Mutating a nanobody against a bacterial peptidase-domain protein

The target was a peptidase S24/S26A/S26B/S26C domain-containing protein from Alphaproteobacteria: MKLDPIRRRLLELVAHRDPPTDLKKASLACGKNHAYLHQFVHRGTPRRLPEDVRWALAAHLGVDESVLRDGTPPPPQPSGARQVEAVTTRRPRVYSRILDPDHEPGVVAVPEVRVTAAAGGGAVAEYEALGDSWYFPVDWLRHELRARAADLKIISIDGDSMEPVLAAGDKVLIDTSRTAPSPPGIFVLHDGLGLVAKQVEYVPNTDPPTLLIKSANPRYQDYERTVDEVTIAGRVIWFARRL

The starting binder was a nanobody of 126 residues: QVQLVESGGALVQPGGSLRLSCAASGFTVSMKNIRWYRQAPGKEREWVAAIRAFFGKTTYEDSVKGRFTISRDDARNTVYLQMNSLKPEDTAVYYCAAVKGPVSDSLDPSEGYLHWGQGTQVTVSS

Here is the predicted structure of the unmutated complex.
Amino acid sequence: MKLDPIRRRLLELVAHRDPPTDLKKASLACGKNHAYLHQFVHRGTPRRLPEDVRWALAAHLGVDESVLRDGTPPPPQPSGARQVEAVTTRRPRVYSRILDPDHEPGVVAVPEVRVTAAAGGGAVAEYEALGDSWYFPVDWLRHELRARAADLKIISIDGDSMEPVLAAGDKVLIDTSRTAPSPPGIFVLHDGLGLVAKQVEYVPNTDPPTLLIKSANPRYQDYERTVDEVTIAGRVIWFARRL
Amino acid sequence: QVQLVESGGALVQPGGSLRLSCAASGFTVSMKNIRWYRQAPGKEREWVAAIRAFFGKTTYEDSVKGRFTISRDDARNTVYLQMNSLKPEDTAVYYCAAVKGPVSDSLDPSEGYLHWGQGTQVTVSS
Repeated sequence: MKLDPIRRRLLELVAHRDPPTDLKKASLACGKNHAYLHQFVHRGTPRRLPEDVRWALAAHLGVDESVLRDGTPPPPQPSGARQVEAVTTRRPRVYSRILDPDHEPGVVAVPEVRVTAAAGGGAVAEYEALGDSWYFPVDWLRHELRARAADLKIISIDGDSMEPVLAAGDKVLIDTSRTAPSPPGIFVLHDGLGLVAKQVEYVPNTDPPTLLIKSANPRYQDYERTVDEVTIAGRVIWFARRL
Repeated sequence: QVQLVESGGALVQPGGSLRLSCAASGFTVSMKNIRWYRQAPGKEREWVAAIRAFFGKTTYEDSVKGRFTISRDDARNTVYLQMNSLKPEDTAVYYCAAVKGPVSDSLDPSEGYLHWGQGTQVTVSS
């Protein structure tokens, strides 16, 4: 049974991946049902891989996305030309997709920002956009993180108080719409003395309401702050680390 | 001690414009969620607009979207409410409020976690 070049190339890449994968794992990695790539390879449905699938699949397989592109614009309709004289065109179509507000976007940008402390350990007075953005699948943000891109920022961790959980140089994704420390979690906050990333929870039965601010690193002491001493920038919901 | 002082309330004609100011002391205005509320005679206090700490995301009550703009001037430690295309139903005492610490997203003015200003009167009348 002869496969076209793209389907053959996909099977070769899956077969030779290290660590091992299969069509089921690769389908799930693209955010599709477990049979999606099997249907693509063996049933020809879909006829072509959508751009968002190609990007996710290339990432899973450790290759450049262009390896999975067929390189050919969509052909003219193979059916009768008489149907086309009203509205149909036969010219090739480009399947690449740039983010388009009239179409469901496949990916969305999250800005990386720097938040600076004032001299003398005072409150942070400003943040600075670094000009770089990180791109995430919209469906993944929505379904896995339950987050909207408009609420998200990326911040670099500076310091070691959250080791081994977070390390200096880690990039954290913060949700700026989630500033209440219930449930407990890791937050970027100003604690009255400086900008920190810490585990934060309410101390029960306090008046005024009081927060316990905790370090993962046992070299650092936990401490308490009343709610009016603290300003939370957002909840840490994901991170990335360069090794 | 946290203090908020509103100013700029006036009598204006329908279709007119007005800018309210909320001068903050005892805290840095970029470090707190700041909100505008209003209370018409005989009515409950209602939320109008908000600007969040740090990154300054703004949100608006539906009836004021496109007409009102909340902004922040960090150098003057002041929050503004620019009100355009004013209508008689915008007549109210306008209050600035600062959210105490990390609280829920509730906009309910009856929550005990708000610092309030004294208010400034806005009257829209022919």

All structures were computed, and every binding outcome was inferred from them rather than measured.

The site combined target strands with neighboring loops. From the nanobody's second binding loop, CDR2, Phe54 and Phe55 lay against a largely nonpolar patch that included target Val113, Tyr127, Ile174 and Ala233. Binder Arg52 and Lys57 reached a polar rim at target Thr179 and Asp151. Met31 of CDR1 rested on target His190, and Pro102 of CDR3 sat against target residues including Val227 and Ile232. Each variant was made from, and compared with, the best design so far, called the working design.

The first variant had glutamine in place of Lys32 and tyrosine in place of Phe55. Lys32, in CDR1, had hydrogen-bonded to the backbone of target Asp228, while Phe55 had touched target Val113, Val115, Tyr127, Lys153, Ile174 and Thr176. Predicted affinity fell sharply relative to the start. The binder could not be placed reliably on the target. Tyrosine's hydroxyl may have suited the nonpolar patch poorly, but either mutation could have been responsible.

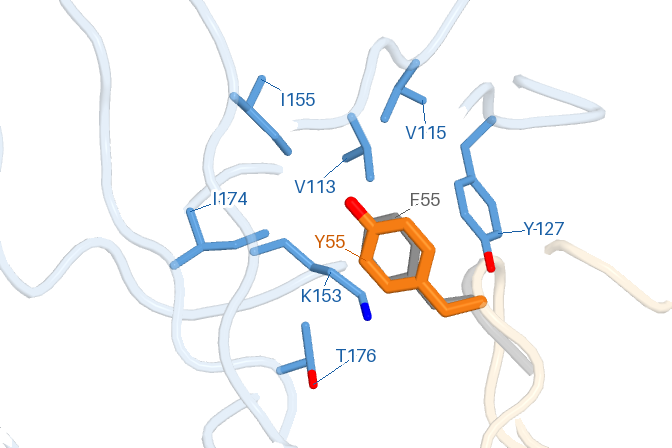
Tyrosine (orange) in place of Phe55 (gray), overlaid on the earlier pose, with target residues in blue, including Val113, Tyr127 and Ile174. Each close-up shows one of several predicted models, with close polar atoms joined by dashes; only those that persist from model to model count as bonds in the text.

Next came leucine in place of Thr28 and glutamate in place of Lys57. Thr28, in CDR1, had no lasting contact, and Lys57 had formed a salt bridge with target Asp151 while lying near the positive target Arg148. The predicted effect on binding was favorable, and this became the working design. Leu28 touched target Val124, and Glu57 formed a salt bridge with target Lys153 and a hydrogen bond with Thr176. Binder Arg52 took over the pairing with target Asp151, although binder Lys32 lost its hydrogen bond. Better-matched charges and the added nonpolar contact could each have helped.

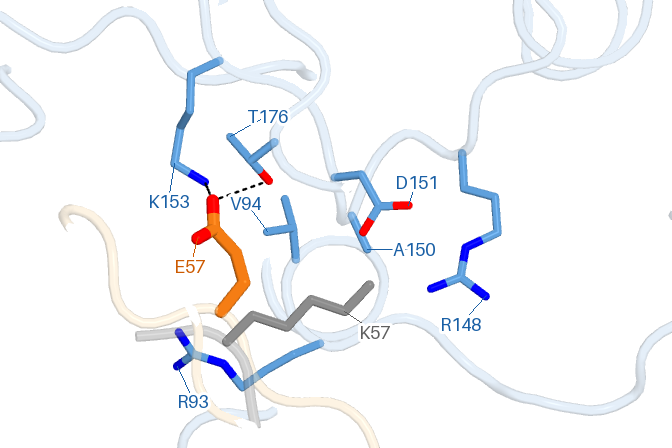
Glutamate in place of Lys57, with target Arg148, Asp151, Lys153 and Thr176.

Aspartate was then put in place of Ser104, a CDR3 residue that only grazed target Ala180. In this working design, the mutation seemed strongly unfavorable to predicted binding, and it was dropped. Asp104 found no stable partner, and binder Arg52 lost its salt bridge with target Asp151. A charge brought near an interface without compensating bonds can be costly, which may have applied here.

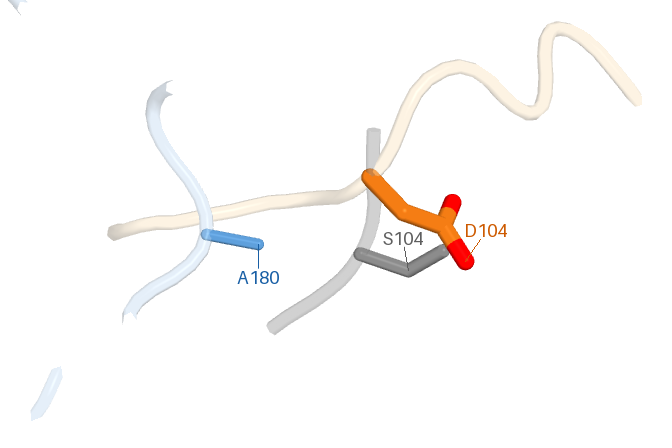
Aspartate in place of Ser104, with target Ala180.

Another variant carried leucine in place of Phe54 and threonine in place of Glu57. Phe54 had lain against target Ala125, His190, Leu195, Thr231 and Ala233, and Glu57 had bonded to target Lys153 and Thr176. Predicted affinity rose, and both mutations were carried forward. Leu54 met target Tyr127, His190, Thr231 and Ala233, while Thr57 kept the hydrogen bond without the salt bridge. Binder Phe55 gained contact with target Leu195 and Ala233 but lost Thr176 and its backbone bond to Tyr127. The smaller leucine may have let the neighboring ring settle differently, though this variant did not separate the two mutations.

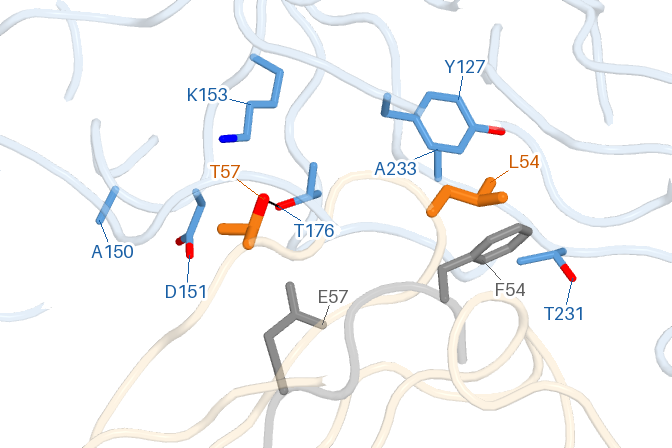
Leucine in place of Phe54 and threonine in place of Glu57, with target Tyr127, Lys153, Thr176, Thr231 and Ala233.

Arginine was tried in place of Asp105 in CDR3. The aspartate had nestled against the target loop from Arg178 to Ala180, hydrogen-bonding to its backbone and to the Thr179 side chain. The modelled effect on binding was severely detrimental. Arg105 held no contact, and the binder moved, with its Ser104 now bonding to target Thr179. A long, positive side chain probably could not replace a compact hydrogen-bond acceptor, particularly beside target Arg178.

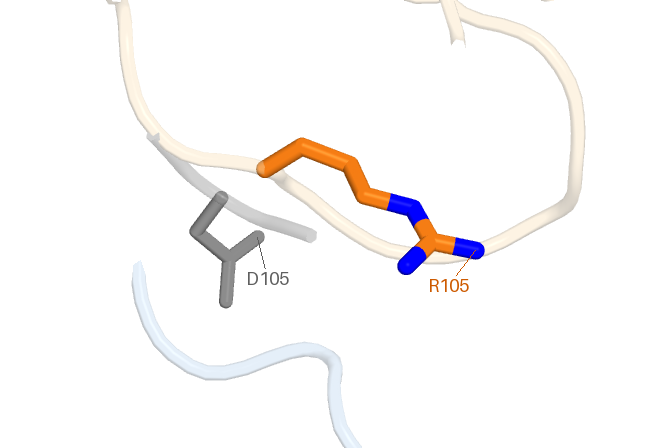
Arginine in place of Asp105, with the earlier binder overlaid on the new pose.

In CDR1, isoleucine went in place of Met31, which had leaned on target His190 and bonded through its backbone to target Thr231. The mutation appeared highly unfavorable to computed binding. No dependable arrangement of the complex emerged. Both side chains are nonpolar, so shape was a plausible cause: isoleucine branches next to the backbone, whereas methionine is slender and flexible.

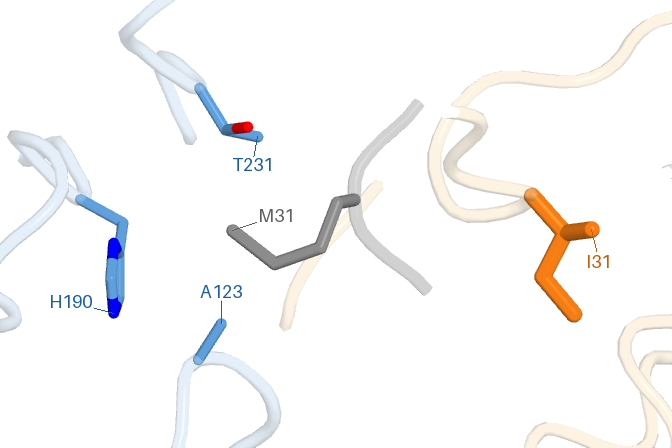
Isoleucine in place of Met31, overlaid on the earlier pose, with target Ala123, His190 and Thr231.

Isoleucine was also tried in place of Asp105, the partner of target Arg178, Thr179 and Ala180. For this variant, predicted affinity fell steeply. Ile105 made no lasting contact, and the binder shifted so that its framework residues Arg35 and Trp47 met the target around Arg17 and Pro20, outside the original site. Since positive and nonpolar replacements both fared badly, the likely common cause was the loss of aspartate's hydrogen bonds.

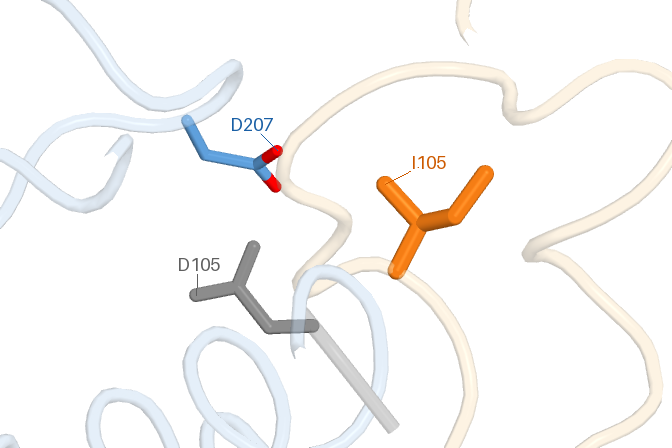
Isoleucine in place of Asp105, with target Asp207 and the earlier binder overlaid on the new pose.

The next variant combined aspartate in place of Gly56 with lysine in place of Pro102. Gly56, in CDR2, had no regular partner, while Pro102 had touched target Val227 and Ile232 and made a backbone hydrogen bond to target Tyr202. The predicted effect on binding was strongly detrimental, and the binder's position became uncertain. Lysine may have brought charge onto a nonpolar surface, or losing glycine may have strained CDR2.

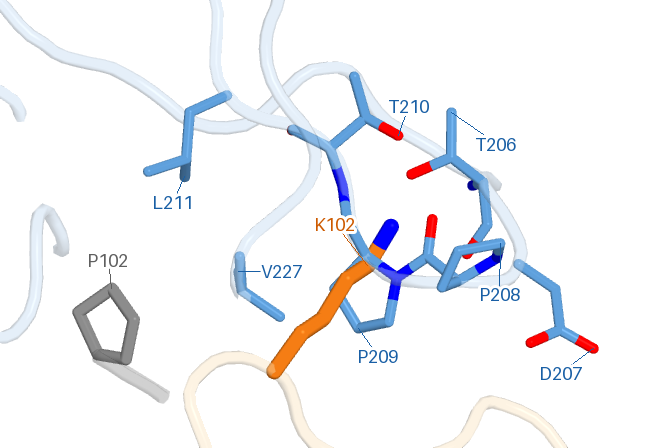
Lysine in place of Pro102, overlaid on the earlier pose, with target Pro209, Leu211 and Val227.

Isoleucine in place of Leu54 was paired with serine in place of Phe55. Together, the old residues had covered the target strands, including Val113, Tyr127, Ile174, His190 and Ala233. The pair seemed very unfavorable to predicted binding and gave no trustworthy model of the complex. Losing the large ring was a likely cause, although isoleucine's branching could also have mattered.

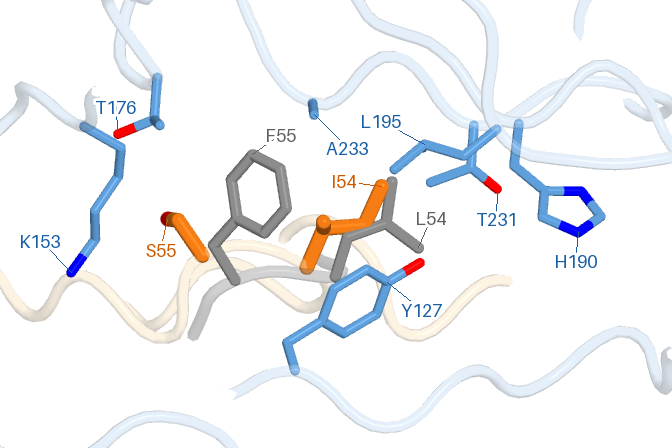
Isoleucine in place of Leu54 and serine in place of Phe55, overlaid on the earlier pose, with target Tyr127, His190, Leu195 and Ala233.

Threonine alone was then put in place of Phe55, whose ring had contacted target Val113, Tyr127, Lys153, Ile174, Leu195 and Ala233. Predicted affinity fell far below that of the working design. Again the binder could not be reliably placed. This single mutation suggested that a small, polar side chain could not fill the space the ring had occupied.

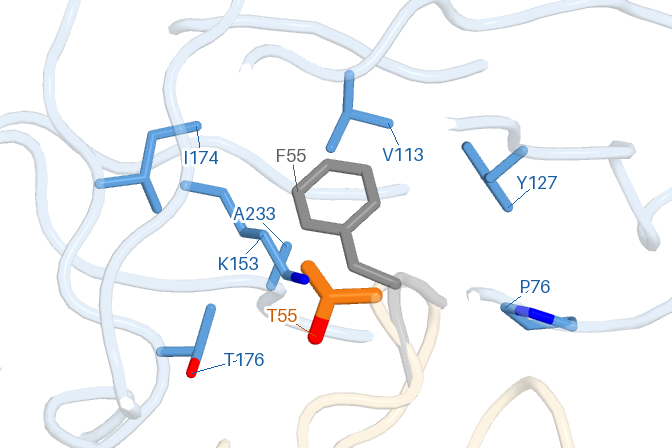
Threonine in place of Phe55, overlaid on the earlier pose, with target Val113, Tyr127, Ile174 and Ala233.

Tyrosine went in place of Thr57, which had hydrogen-bonded to target Thr176. The computed effect on binding was markedly detrimental, with no credible pose from which to read contacts. Lysine, glutamate and threonine had all been accommodated here, so the rigid aromatic ring may have been too bulky for the rim.

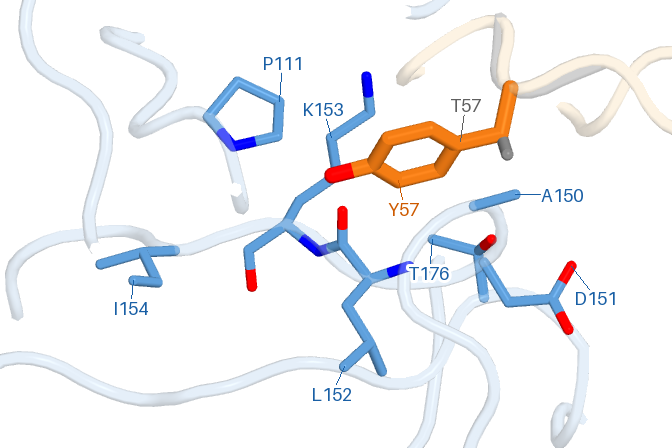
Tyrosine in place of Thr57, overlaid on the earlier pose, with target Asp151, Lys153 and Thr176.

A further variant had serine in place of Thr58 and tyrosine in place of Ser104. Thr58, in CDR2, had no persistent contact, and Ser104 had only brushed target Ala180. The combination appeared unfavorable to predicted binding, and the working design stood. Neither new residue engaged the target, the pose changed, and binder Asp105 lost its hold on target Arg178 and Thr179. Tyrosine may have dislodged its neighbor, though a contribution from Ser58 could not be excluded.

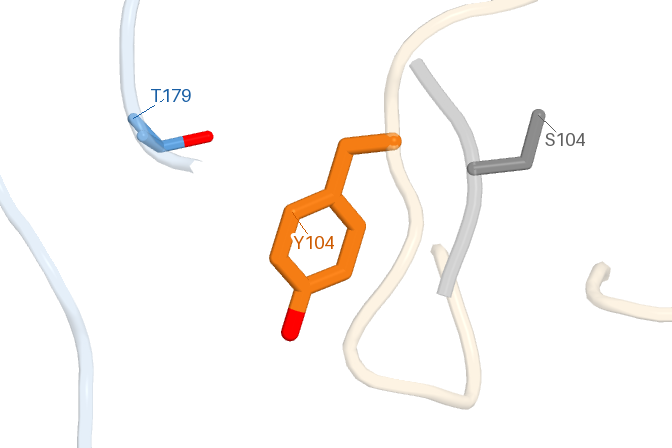
Tyrosine in place of Ser104, with target Thr179 and the earlier binder overlaid on the new pose.

Tyrosine in place of Phe55 was next combined with proline in place of Gly101. Phe55 had occupied the nonpolar patch, and Gly101, in CDR3, had lightly touched target Val227. Predicted affinity dropped greatly, and no convincing complex was modelled. Both variants with Tyr55 had fared badly, consistent with an unwelcome hydroxyl, but neither isolated it, and proline could have distorted CDR3.

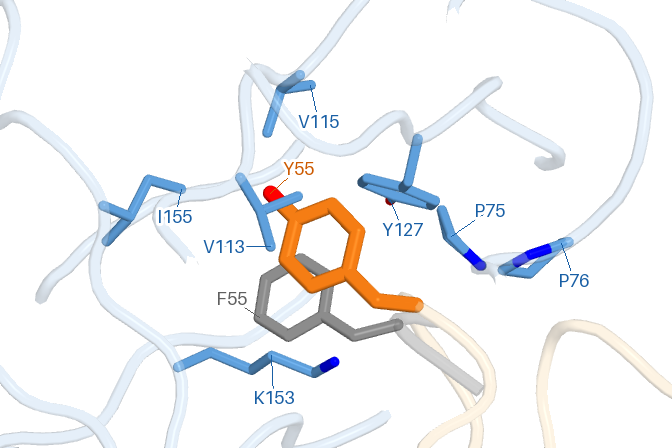
Tyrosine in place of Phe55, overlaid on the earlier pose, with target Val113, Val115, Tyr127 and Ile155.

Aspartate was again put in place of Ser104, which still only skimmed target Ala180. The predicted effect on binding was favorable, and the variant became the working design. In a shifted pose, Asp104 lay against target Arg178 and Ala180 and hydrogen-bonded to the backbone of Thr179 and Ala180, largely taking over from binder Asp105. Binder Val103 gained a backbone bond to target Thr179, while binder Phe55 and Pro102 reached target Ile155 and Pro181, respectively. Backbone NH groups are good partners for a carboxylate, which probably explained the gain. The same mutation had done poorly before Leu54 and Thr57 were present, so its value apparently depended on CDR2.

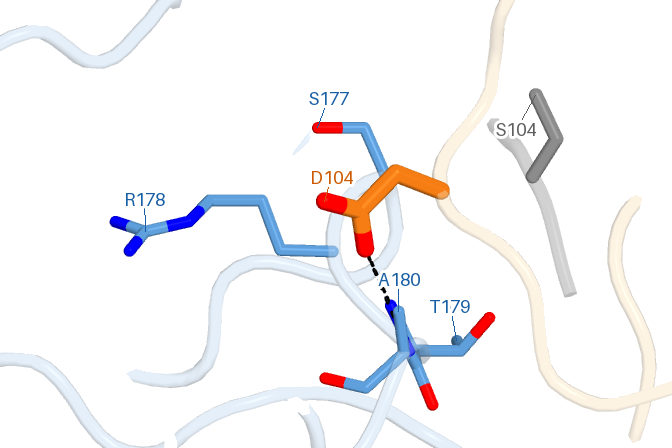
Aspartate in place of Ser104, with target Ser177 to Ala180 and the earlier binder overlaid on the new pose.

Tyrosine was tried in place of Val103, whose backbone had bonded to target Thr179. In the working design, it seemed strongly unfavorable to modelled binding. Tyr103 touched target Thr179, Leu211, Val227, Val230 and Ile232 and bonded to the backbone of Val230 and Thr231. However, the binder moved, its Arg52 lost bonds to target Asp151 and Thr176, and its Pro102 left target Pro181. The ring's new contacts probably came at the expense of more valuable ones.

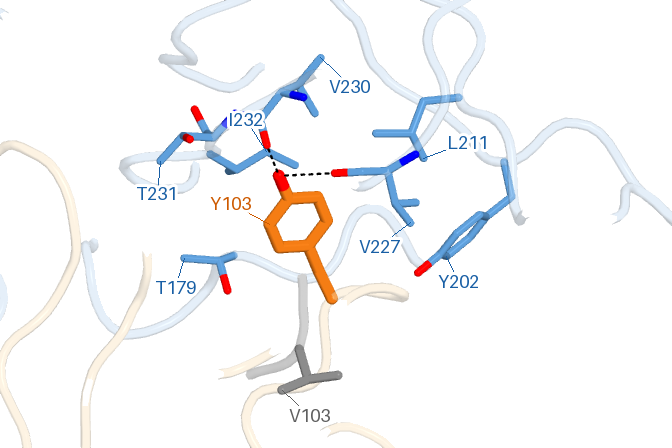
Tyrosine in place of Val103, with target Thr179, Leu211, Val227, Val230 and Ile232.

Phenylalanine was put back in place of Leu54, which had rested on target His190, Thr231 and Ala233. Predicted affinity fell sharply. The ring added contacts with target Ala125, Leu195 and Ile232, but the pose changed. Binder Phe55 lost target Leu195, and binder Arg52 and Val103 lost hydrogen bonds to target Thr176 and Thr179, respectively. This isolated a preference for leucine in this background, probably because it left its neighbors room to fit.

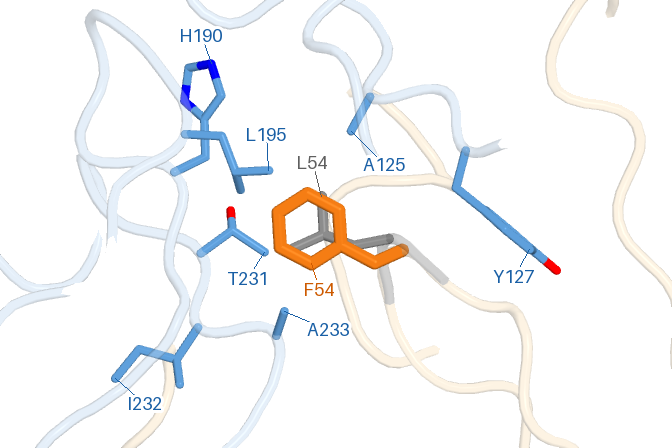
Phenylalanine in place of Leu54, with target Ala125, His190, Leu195, Thr231 and Ala233.

The best design overall carried leucine in place of Thr28, leucine in place of Phe54, threonine in place of Lys57 and aspartate in place of Ser104. Its interface was modelled with confidence, and it was predicted to bind far better than the start.

Its sequence was: QVQLVESGGALVQPGGSLRLSCAASGFLVSMKNIRWYRQAPGKEREWVAAIRALFGTTTYEDSVKGRFTISRDDARNTVYLQMNSLKPEDTAVYYCAAVKGPVDDSLDPSEGYLHWGQGTQVTVSS

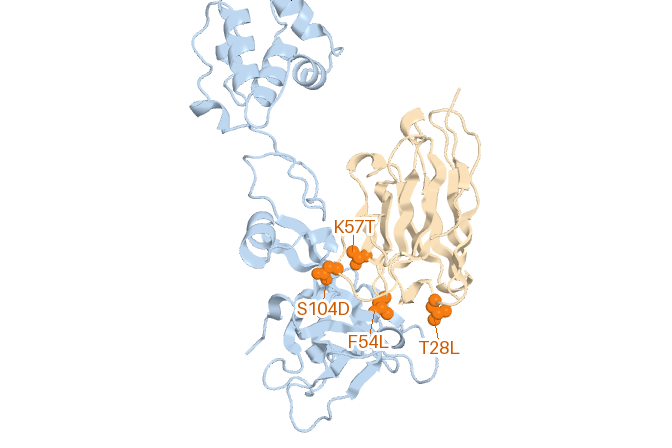
The whole final complex, with the target pale blue, the binder pale orange and the side chains that differ from the start as orange spheres.

On the target's strands, the predictions favored nonpolar binder side chains of particular shapes: phenylalanine at 55, the smaller leucine beside it at 54, and flexible methionine at 31. Binder Pro102 covered target Pro181, Val227 and Ile232, though it was never changed alone. At the polar rim, the best design used its Arg52 to pair with target Asp151 and kept a small threonine at 57. Along the target loop from Ser177 to Ala180, the predictions favored aspartate at binder position 105 and, once Leu54 and Thr57 were present, at 104, with a compact valine at 103. The separate worth of binder Leu28 remained unknown.

The predictions disfavored small polar residues at binder position 55, isoleucine at 31, positive or nonpolar replacements at 105, and aromatic bulk at 54, 57 and 103, and possibly tyrosine at 55 and 104. Above all, they favored side chains that let the nonpolar packing and the polar bonds form together over those that simply touched more of the target.